User: The target is a bacterial DUF5678 domain-containing protein: MKLEEAKKLYPNEWIAFRIDEDGDNPEGEVLLHDKDRREFGKRLAESHIVDVYVFYSGSIPEGYAIMF

The starting antibody Fv, with heavy chain (HC) and light chain (LC) each numbered sequentially, is: VH: QVQLVESGGGVVRPGRSLRLSCAASGFPVSKYIMNWVRQAPGKGLEWVAYIRYRSSRIYYRDSVKGRFTISRDDSKNTLYLQMNSLRTEDTAVYYCARETFLESPFGYGHAQMAVWGLGTTVTVSS VL: DIVMTQSPLSLSVTPGEPASISCRSSQSLLDGMGVNRLDWYLQKPGHSPQLLIYLNSDRLSGVPDRFSGSGSGTEYTLKISRVEAEDVGVYYCMQSLQNPKTFGQGTKLEIK

Here is the predicted structure of the unmutated complex.
Amino acid sequence: MKLEEAKKLYPNEWIAFRIDEDGDNPEGEVLLHDKDRREFGKRLAESHIVDVYVFYSGSIPEGYAIMF
Amino acid sequence: QVQLVESGGGVVRPGRSLRLSCAASGFPVSKYIMNWVRQAPGKGLEWVAYIRYRSSRIYYRDSVKGRFTISRDDSKNTLYLQMNSLRTEDTAVYYCARETFLESPFGYGHAQMAVWGLGTTVTVSS
Amino acid sequence: DIVMTQSPLSLSVTPGEPASISCRSSQSLLDGMGVNRLDWYLQKPGHSPQLLIYLNSDRLSGVPDRFSGSGSGTEYTLKISRVEAEDVGVYYCMQSLQNPKTFGQGTKLEIK
């Protein structure tokens, strides 16, 4: 699926997306998604996935932005 | 310790072939995006090709497409670049590079070329 | 292909003074998530390239904090707040938004 389709399918979630081909709207596969960043991070670490893009599909909550 | 070592460079005439090897240690090449990047004498960096994890997606710069083939052998933990129909403009130092997942402070993560080999020299001349 | 243009192509800096290197792209490097797909590399004399800054502003572990990246869209800047002798080499910006990946021409930094 395209990256923009993944954002619509899992709105307001953290997504681990494996890109098959680079581009403005890359084709790829959603490997993990979760609304909770802490649970998402735990599942990502347990999966041993190393070749992904990690992003939030909605507006980043203010608390997360400040923590960076 | 993660390491990449290129080999197989040499001096050849135009129209001939070479195969470059990039031996990896400390990680399995099959699980990472692997790149070839070259640098002509006295010139800047030029990206050549990559091979992506699992999807086996391969991309070549236009100037080498149809002449060069990127591949990997999981049993030898080695990345290859088969270079056919070599031209004088292919003269360069060839580096292999592994992309590494790097996370930004705001929680985004992306793979970038953070691990580089030492390079191997290819000279194409008459 | 996205064209990356660096300036200056060469600069000579007194130790302890700041340096600034510009990188311009032929189109925006901002992806669909608002991330600037621009990386900075240093190639020291006789060495392989090394990643310094990824995604415009994030320093790779072990890179000194005197290095900083900024910019957005089509214009990006690498700054070195106080140049040291070990900073000598050629600096490249690179875009990873689209294939093929493309580098700037390089900026050679020398010590006066």

Advisor: Every structure and binding outcome here comes from computation rather than experiment.

User: Should the HC Arg52Gln variant bind the target worse than the starting design?

Advisor: Yes, it is predicted to bind worse. The swap removes a positive charge from CDR-H2, but neither design can be placed reliably on the target, so no contacts explain the decline. HC Arg52 stays.

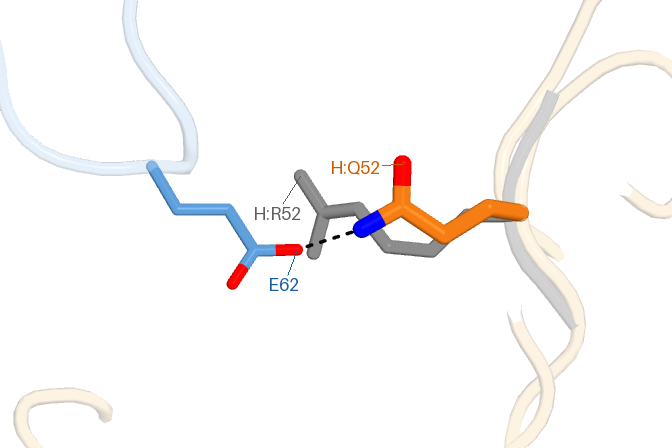
HC Arg52Gln near target Glu62, with the old binder laid onto the new pose, the old side chain gray, the new one orange and the target blue. Throughout, dashed lines are the polar contacts of just the one model drawn; the text follows the consensus of the predictions, so the two can differ.

User: How should HC Gly109Trp rank against the starting design?

Advisor: Below it in predicted binding, so the swap is dropped. A bulky ring replaces a flexible glycine in CDR-H3 and may restrict the loop, though both poses are too uncertain to tell.

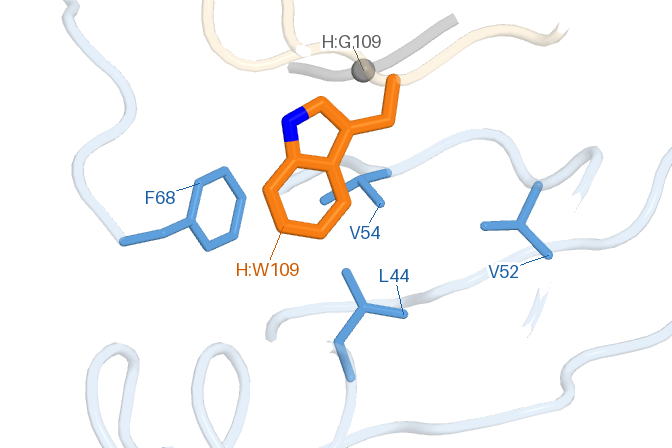
HC Gly109Trp with target Leu44, Val52, Val54 and Phe68.

User: Tell me if HC Tyr53Ala compromises binding.

Advisor: It doesn't; predicted binding is far stronger. The binder now has a credible pose, with this CDR-H2 alanine resting against target Asp51. The tyrosine's contacts are unknown, but its ring may obstruct a close approach that a methyl group allows. This becomes the best design so far.

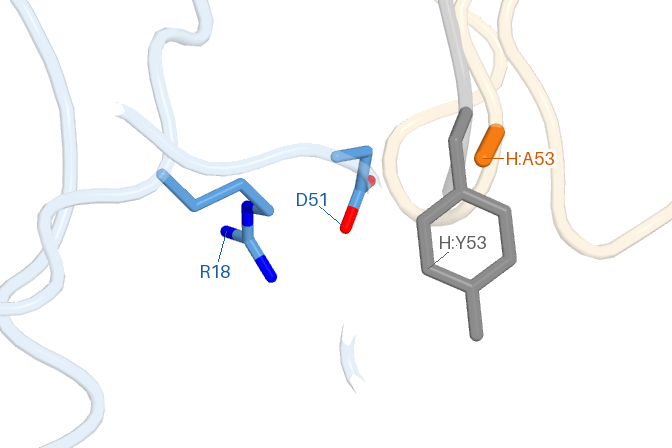
HC Tyr53Ala with target Arg18 and Asp51.

User: Would LC Ser96Arg be worth keeping?

Advisor: No, predicted binding declines sharply. The CDR-L3 serine only grazes target Asp22. Arginine might seem a natural partner for that acid, yet the variant has no dependable pose, perhaps because the long side chain lacks room.

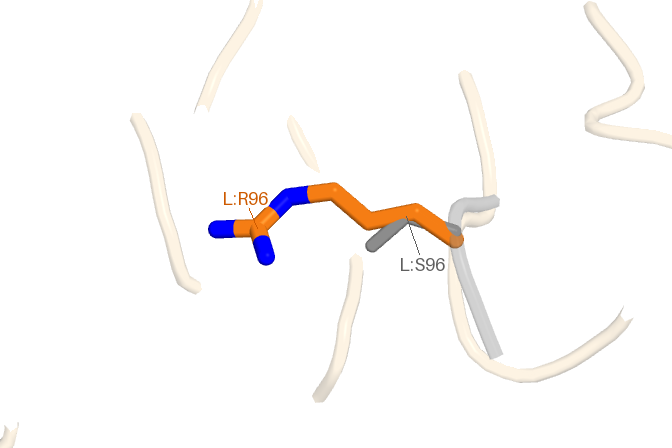
LC Ser96Arg laid onto the earlier design's pose, with no target residue close enough to draw.

User: Would HC Phe101Asn bind less well than the best design so far?

Advisor: Yes, far less well in the prediction. This CDR-H3 phenylalanine nestles among target Leu44, Val50, Val52 and Val54, and with asparagine the pose becomes uncertain. A small polar amide probably cannot cover that hydrophobic patch, so phenylalanine stays.

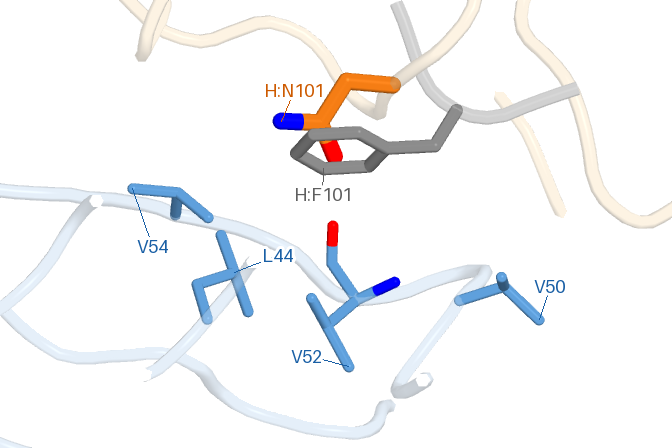
HC Phe101Asn with target Leu44, Val50, Val52 and Val54.

User: Rate LC Val35Ile: helps, hurts, or neutral?

Advisor: Neutral, as modelled. At this CDR-L1 position, both side chains merely brush target Tyr53, so the extra carbon seems to add little. Valine is retained.

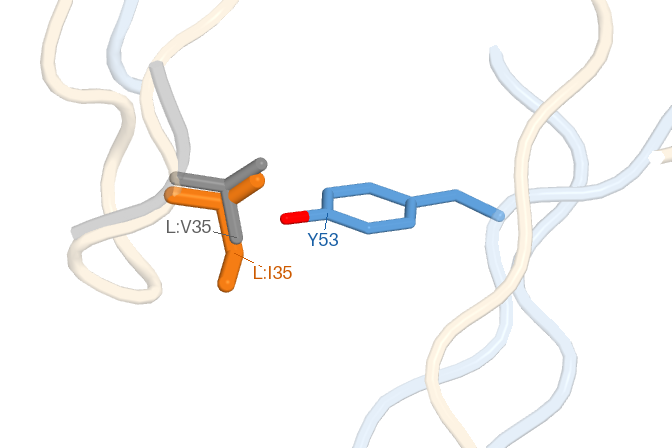
LC Val35Ile with target Tyr53.

User: Should we expect HC Arg52Tyr to bind worse than the best design so far?

Advisor: Yes, the prediction is far worse. The arginine forms a salt bridge with target Asp22, hydrogen-bonds to the backbone of target Ile19, and lies against Ile19 and Asp20. Tyrosine cannot supply that charge, which may be why no clear pose emerges. Arginine stays.

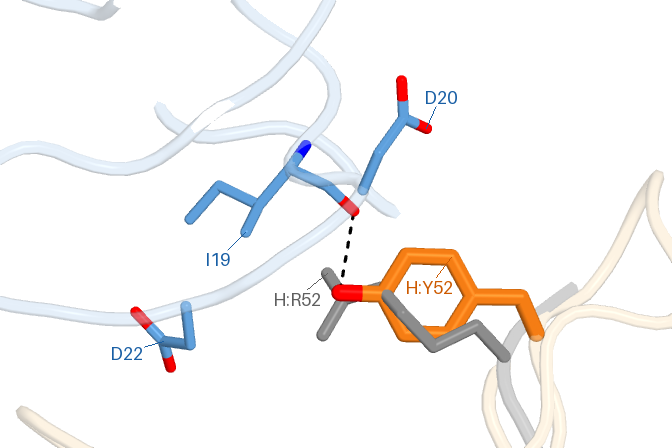
HC Arg52Tyr with target Ile19, Asp20 and Asp22.

User: Where does HC Gly109Tyr rank against the best design so far?

Advisor: Far below it in computed binding, so it is set aside. The glycine makes a backbone-to-backbone hydrogen bond with Val54 in a target strand, while the variant cannot be placed with confidence. Such close backbone pairing plausibly suits a residue without a side chain.

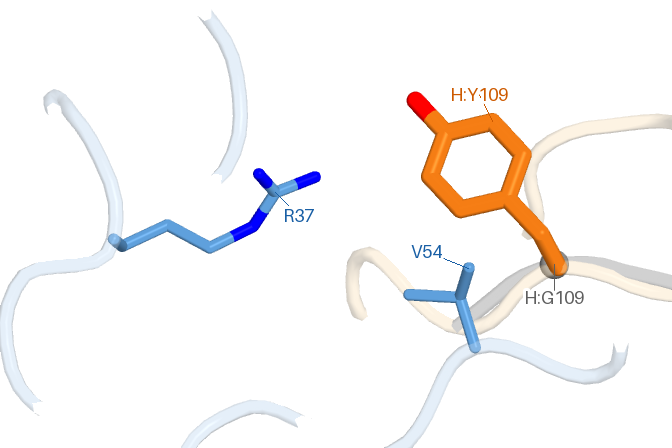
HC Gly109Tyr laid onto the earlier design's pose, with target Arg37 and Val54.

User: Does HC Arg54Leu compromise binding?

Advisor: No, it is predicted to strengthen it. The CDR-H2 arginine presses against target Arg18, bringing like charges together. Leucine keeps contact with Arg18, adds packing against target Asp51, and hydrogen-bonds to that aspartate through its own backbone. Relief of repulsion and the closer fit probably both contribute. The swap joins HC Tyr53Ala in the best design so far.

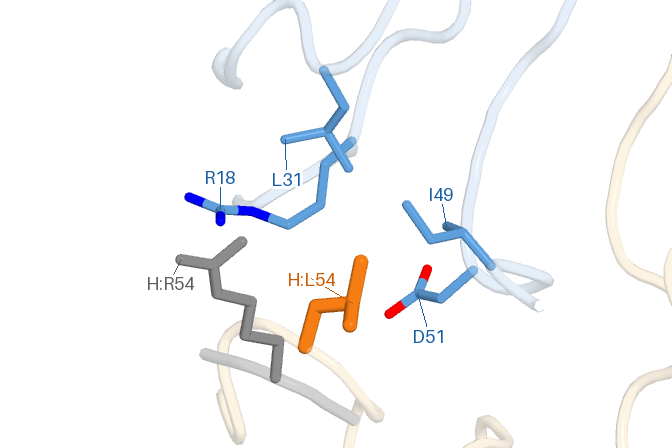
HC Arg54Leu with target Arg18, Leu31, Ile49 and Asp51.

User: If LC Leu97Arg were adopted, would it be worth keeping?

Advisor: No, modelled binding declines. The CDR-L3 leucine touches target Asp24 and shares a backbone hydrogen bond with target Gly23. Arginine keeps the Asp24 contact and adds a salt bridge there, while LC Arg37 gains one with target Asp22. However, the Gly23 bond disappears, as do LC Gly32's hydrogen bonds to target Lys7 and Asp24 and HC Arg52's packing against target Ile19. The new charge pairs apparently fail to repay those losses.

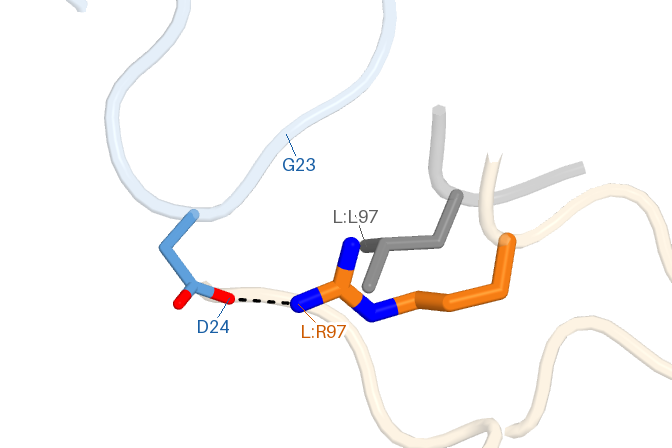
LC Leu97Arg with target Gly23 and Asp24.

User: Would the HC Gly107Val variant bind less well?

Advisor: Yes, it is expected to bind far less well, so glycine stays. This CDR-H3 residue only skims target Trp14, Arg37 and Val54, yet valine leaves the pose unresolved. Those light contacts don't explain such a drop; the loop may need glycine's flexibility or small size.

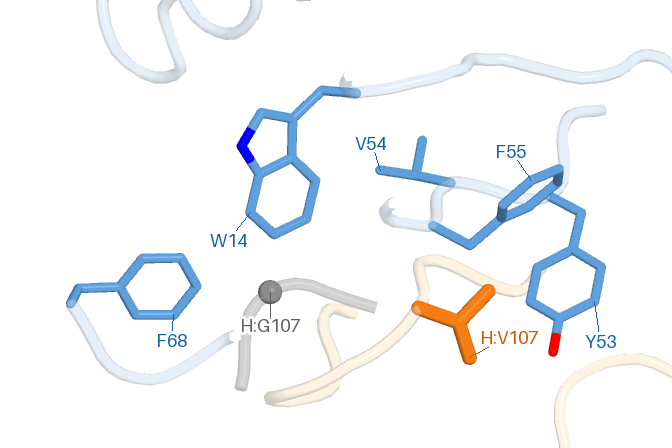
HC Gly107Val laid onto the earlier design's pose, with target Trp14, Tyr53, Val54, Phe55 and Phe68.

User: Does LC Val35Tyr help, hurt, or make no difference?

Advisor: It hurts predicted binding badly and is dropped. Where valine lightly touches target Tyr53, tyrosine hydrogen-bonds to the backbone of target Val54. HC Tyr108 also gains packing against target Leu44 and Val54, and LC Arg37 a salt bridge with target Asp22. But HC Leu54 loses its hold on target Asp51, and HC Phe101 loses target Val50. Since isoleucine is tolerated, the larger ring may be shifting the binder away from more valuable contacts.

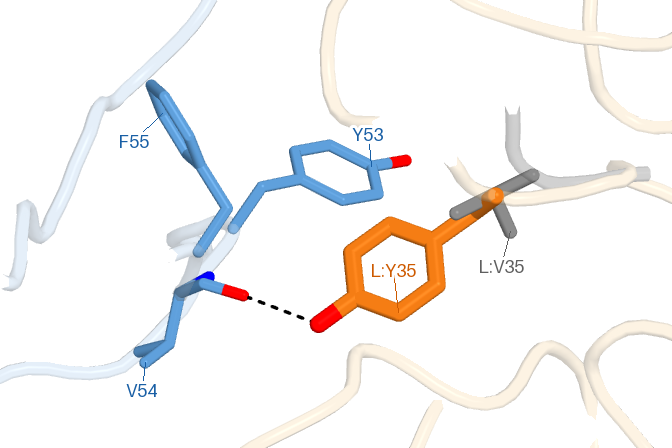
LC Val35Tyr with target Tyr53, Val54 and Phe55.

User: With HC Leu54 in place, should HC Arg52Tyr bind worse than the best design so far?

Advisor: Yes, it is again predicted to be far worse. The arginine now forms salt bridges with both Asp22 and Asp51 of the target, while still packing against target Ile19 and bonding to its backbone. Tyrosine yields no trustworthy pose, suggesting that these acids need a positive partner. Arginine remains.

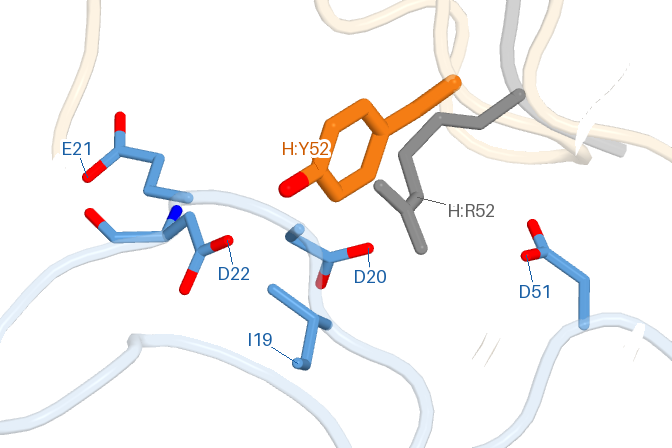
HC Arg52Tyr with target Ile19, Asp20, Glu21, Asp22 and Asp51.

User: How should LC Gly32Val rank against the best design so far?

Advisor: Above it in predicted binding, so the swap is carried forward. The CDR-L1 glycine's backbone hydrogen-bonds to target Lys7 and to the backbone of target Asp24. Valine gives up the Lys7 bond, keeps the other, and fits against target Glu4, Asp24 and Asn25. Neighbouring LC Asp31 also gains packing against Asp24. A compact side chain seems to fill unused space here.

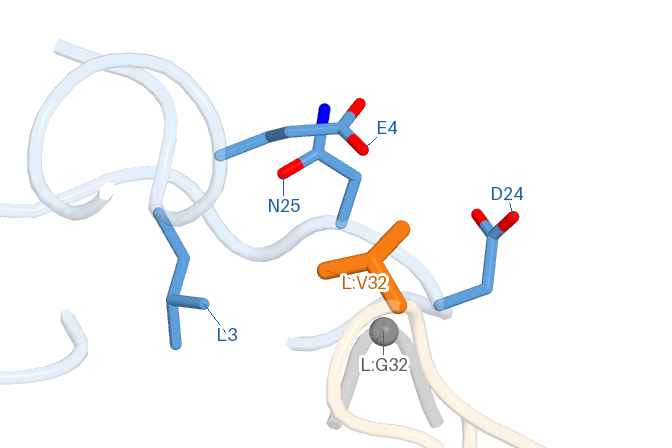
LC Gly32Val with target Leu3, Glu4, Asp24 and Asn25.

User: Tell me if HC Gly109Tyr compromises binding in this round, with LC Val32 present.

Advisor: Yes, predicted binding is severely compromised, and glycine stays. This time tyrosine preserves the backbone bond with target Val54 and even packs against that residue, while LC Val32 loses contact with target Glu4. These small changes don't account for so large a fall, though strain in the loop might.

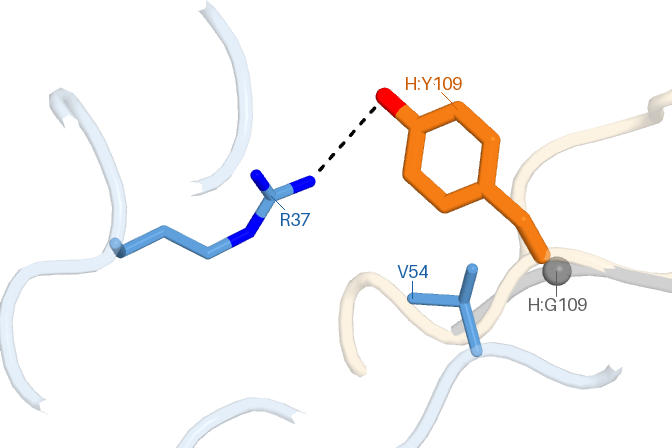
HC Gly109Tyr with target Arg37 and Val54.

User: Which design is best overall?

Advisor: The one carrying HC Tyr53Ala, HC Arg54Leu and LC Gly32Val. It is predicted to bind far better than the start, with moderate confidence in its modelled interface. Its sequence is: VH: QVQLVESGGGVVRPGRSLRLSCAASGFPVSKYIMNWVRQAPGKGLEWVAYIRALSSRIYYRDSVKGRFTISRDDSKNTLYLQMNSLRTEDTAVYYCARETFLESPFGYGHAQMAVWGLGTTVTVSS VL: DIVMTQSPLSLSVTPGEPASISCRSSQSLLDVMGVNRLDWYLQKPGHSPQLLIYLNSDRLSGVPDRFSGSGSGTEYTLKISRVEAEDVGVYYCMQSLQNPKTFGQGTKLEIK

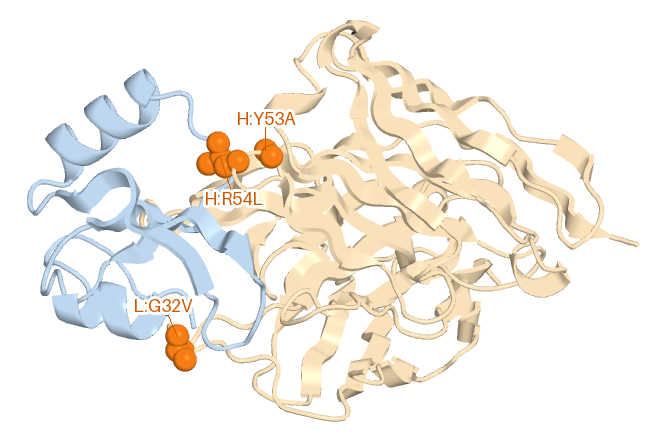
The whole final complex, with the target pale blue, the binder pale orange and the side chains that differ from the start as orange spheres.

User: What does this target want from a binder?

Advisor: In CDR-H2, the predictions favor arginine at HC 52 for target Asp22 and Asp51, a small side chain at HC 53, and an uncharged one such as leucine at HC 54 beside target Arg18. HC Tyr50 and HC Arg57 add polar contacts with target Asp22 and Glu21, respectively, though no round tests them.

In CDR-H3, they favor a large hydrophobic ring at HC 101 for target Leu44, Val50, Val52 and Val54, with glycines at HC 107 and HC 109, the latter pairing with the target's Val54 backbone.

On the light chain, they favor compact valine at LC 32, valine or isoleucine at LC 35, serine at LC 96 and leucine at LC 97, preserving backbone bonds to target Gly23 and Asp24. LC Met33, also untested, covers target Leu3, Lys7, Tyr53 and Phe55.

The predictions argue against removing HC Arg52's charge, making HC 101 small and polar, enlarging those CDR-H3 glycines, or placing tyrosine at LC 35 or arginine at LC 96 or LC 97. An added salt bridge or hydrogen bond can be a poor trade when existing contacts are lost elsewhere.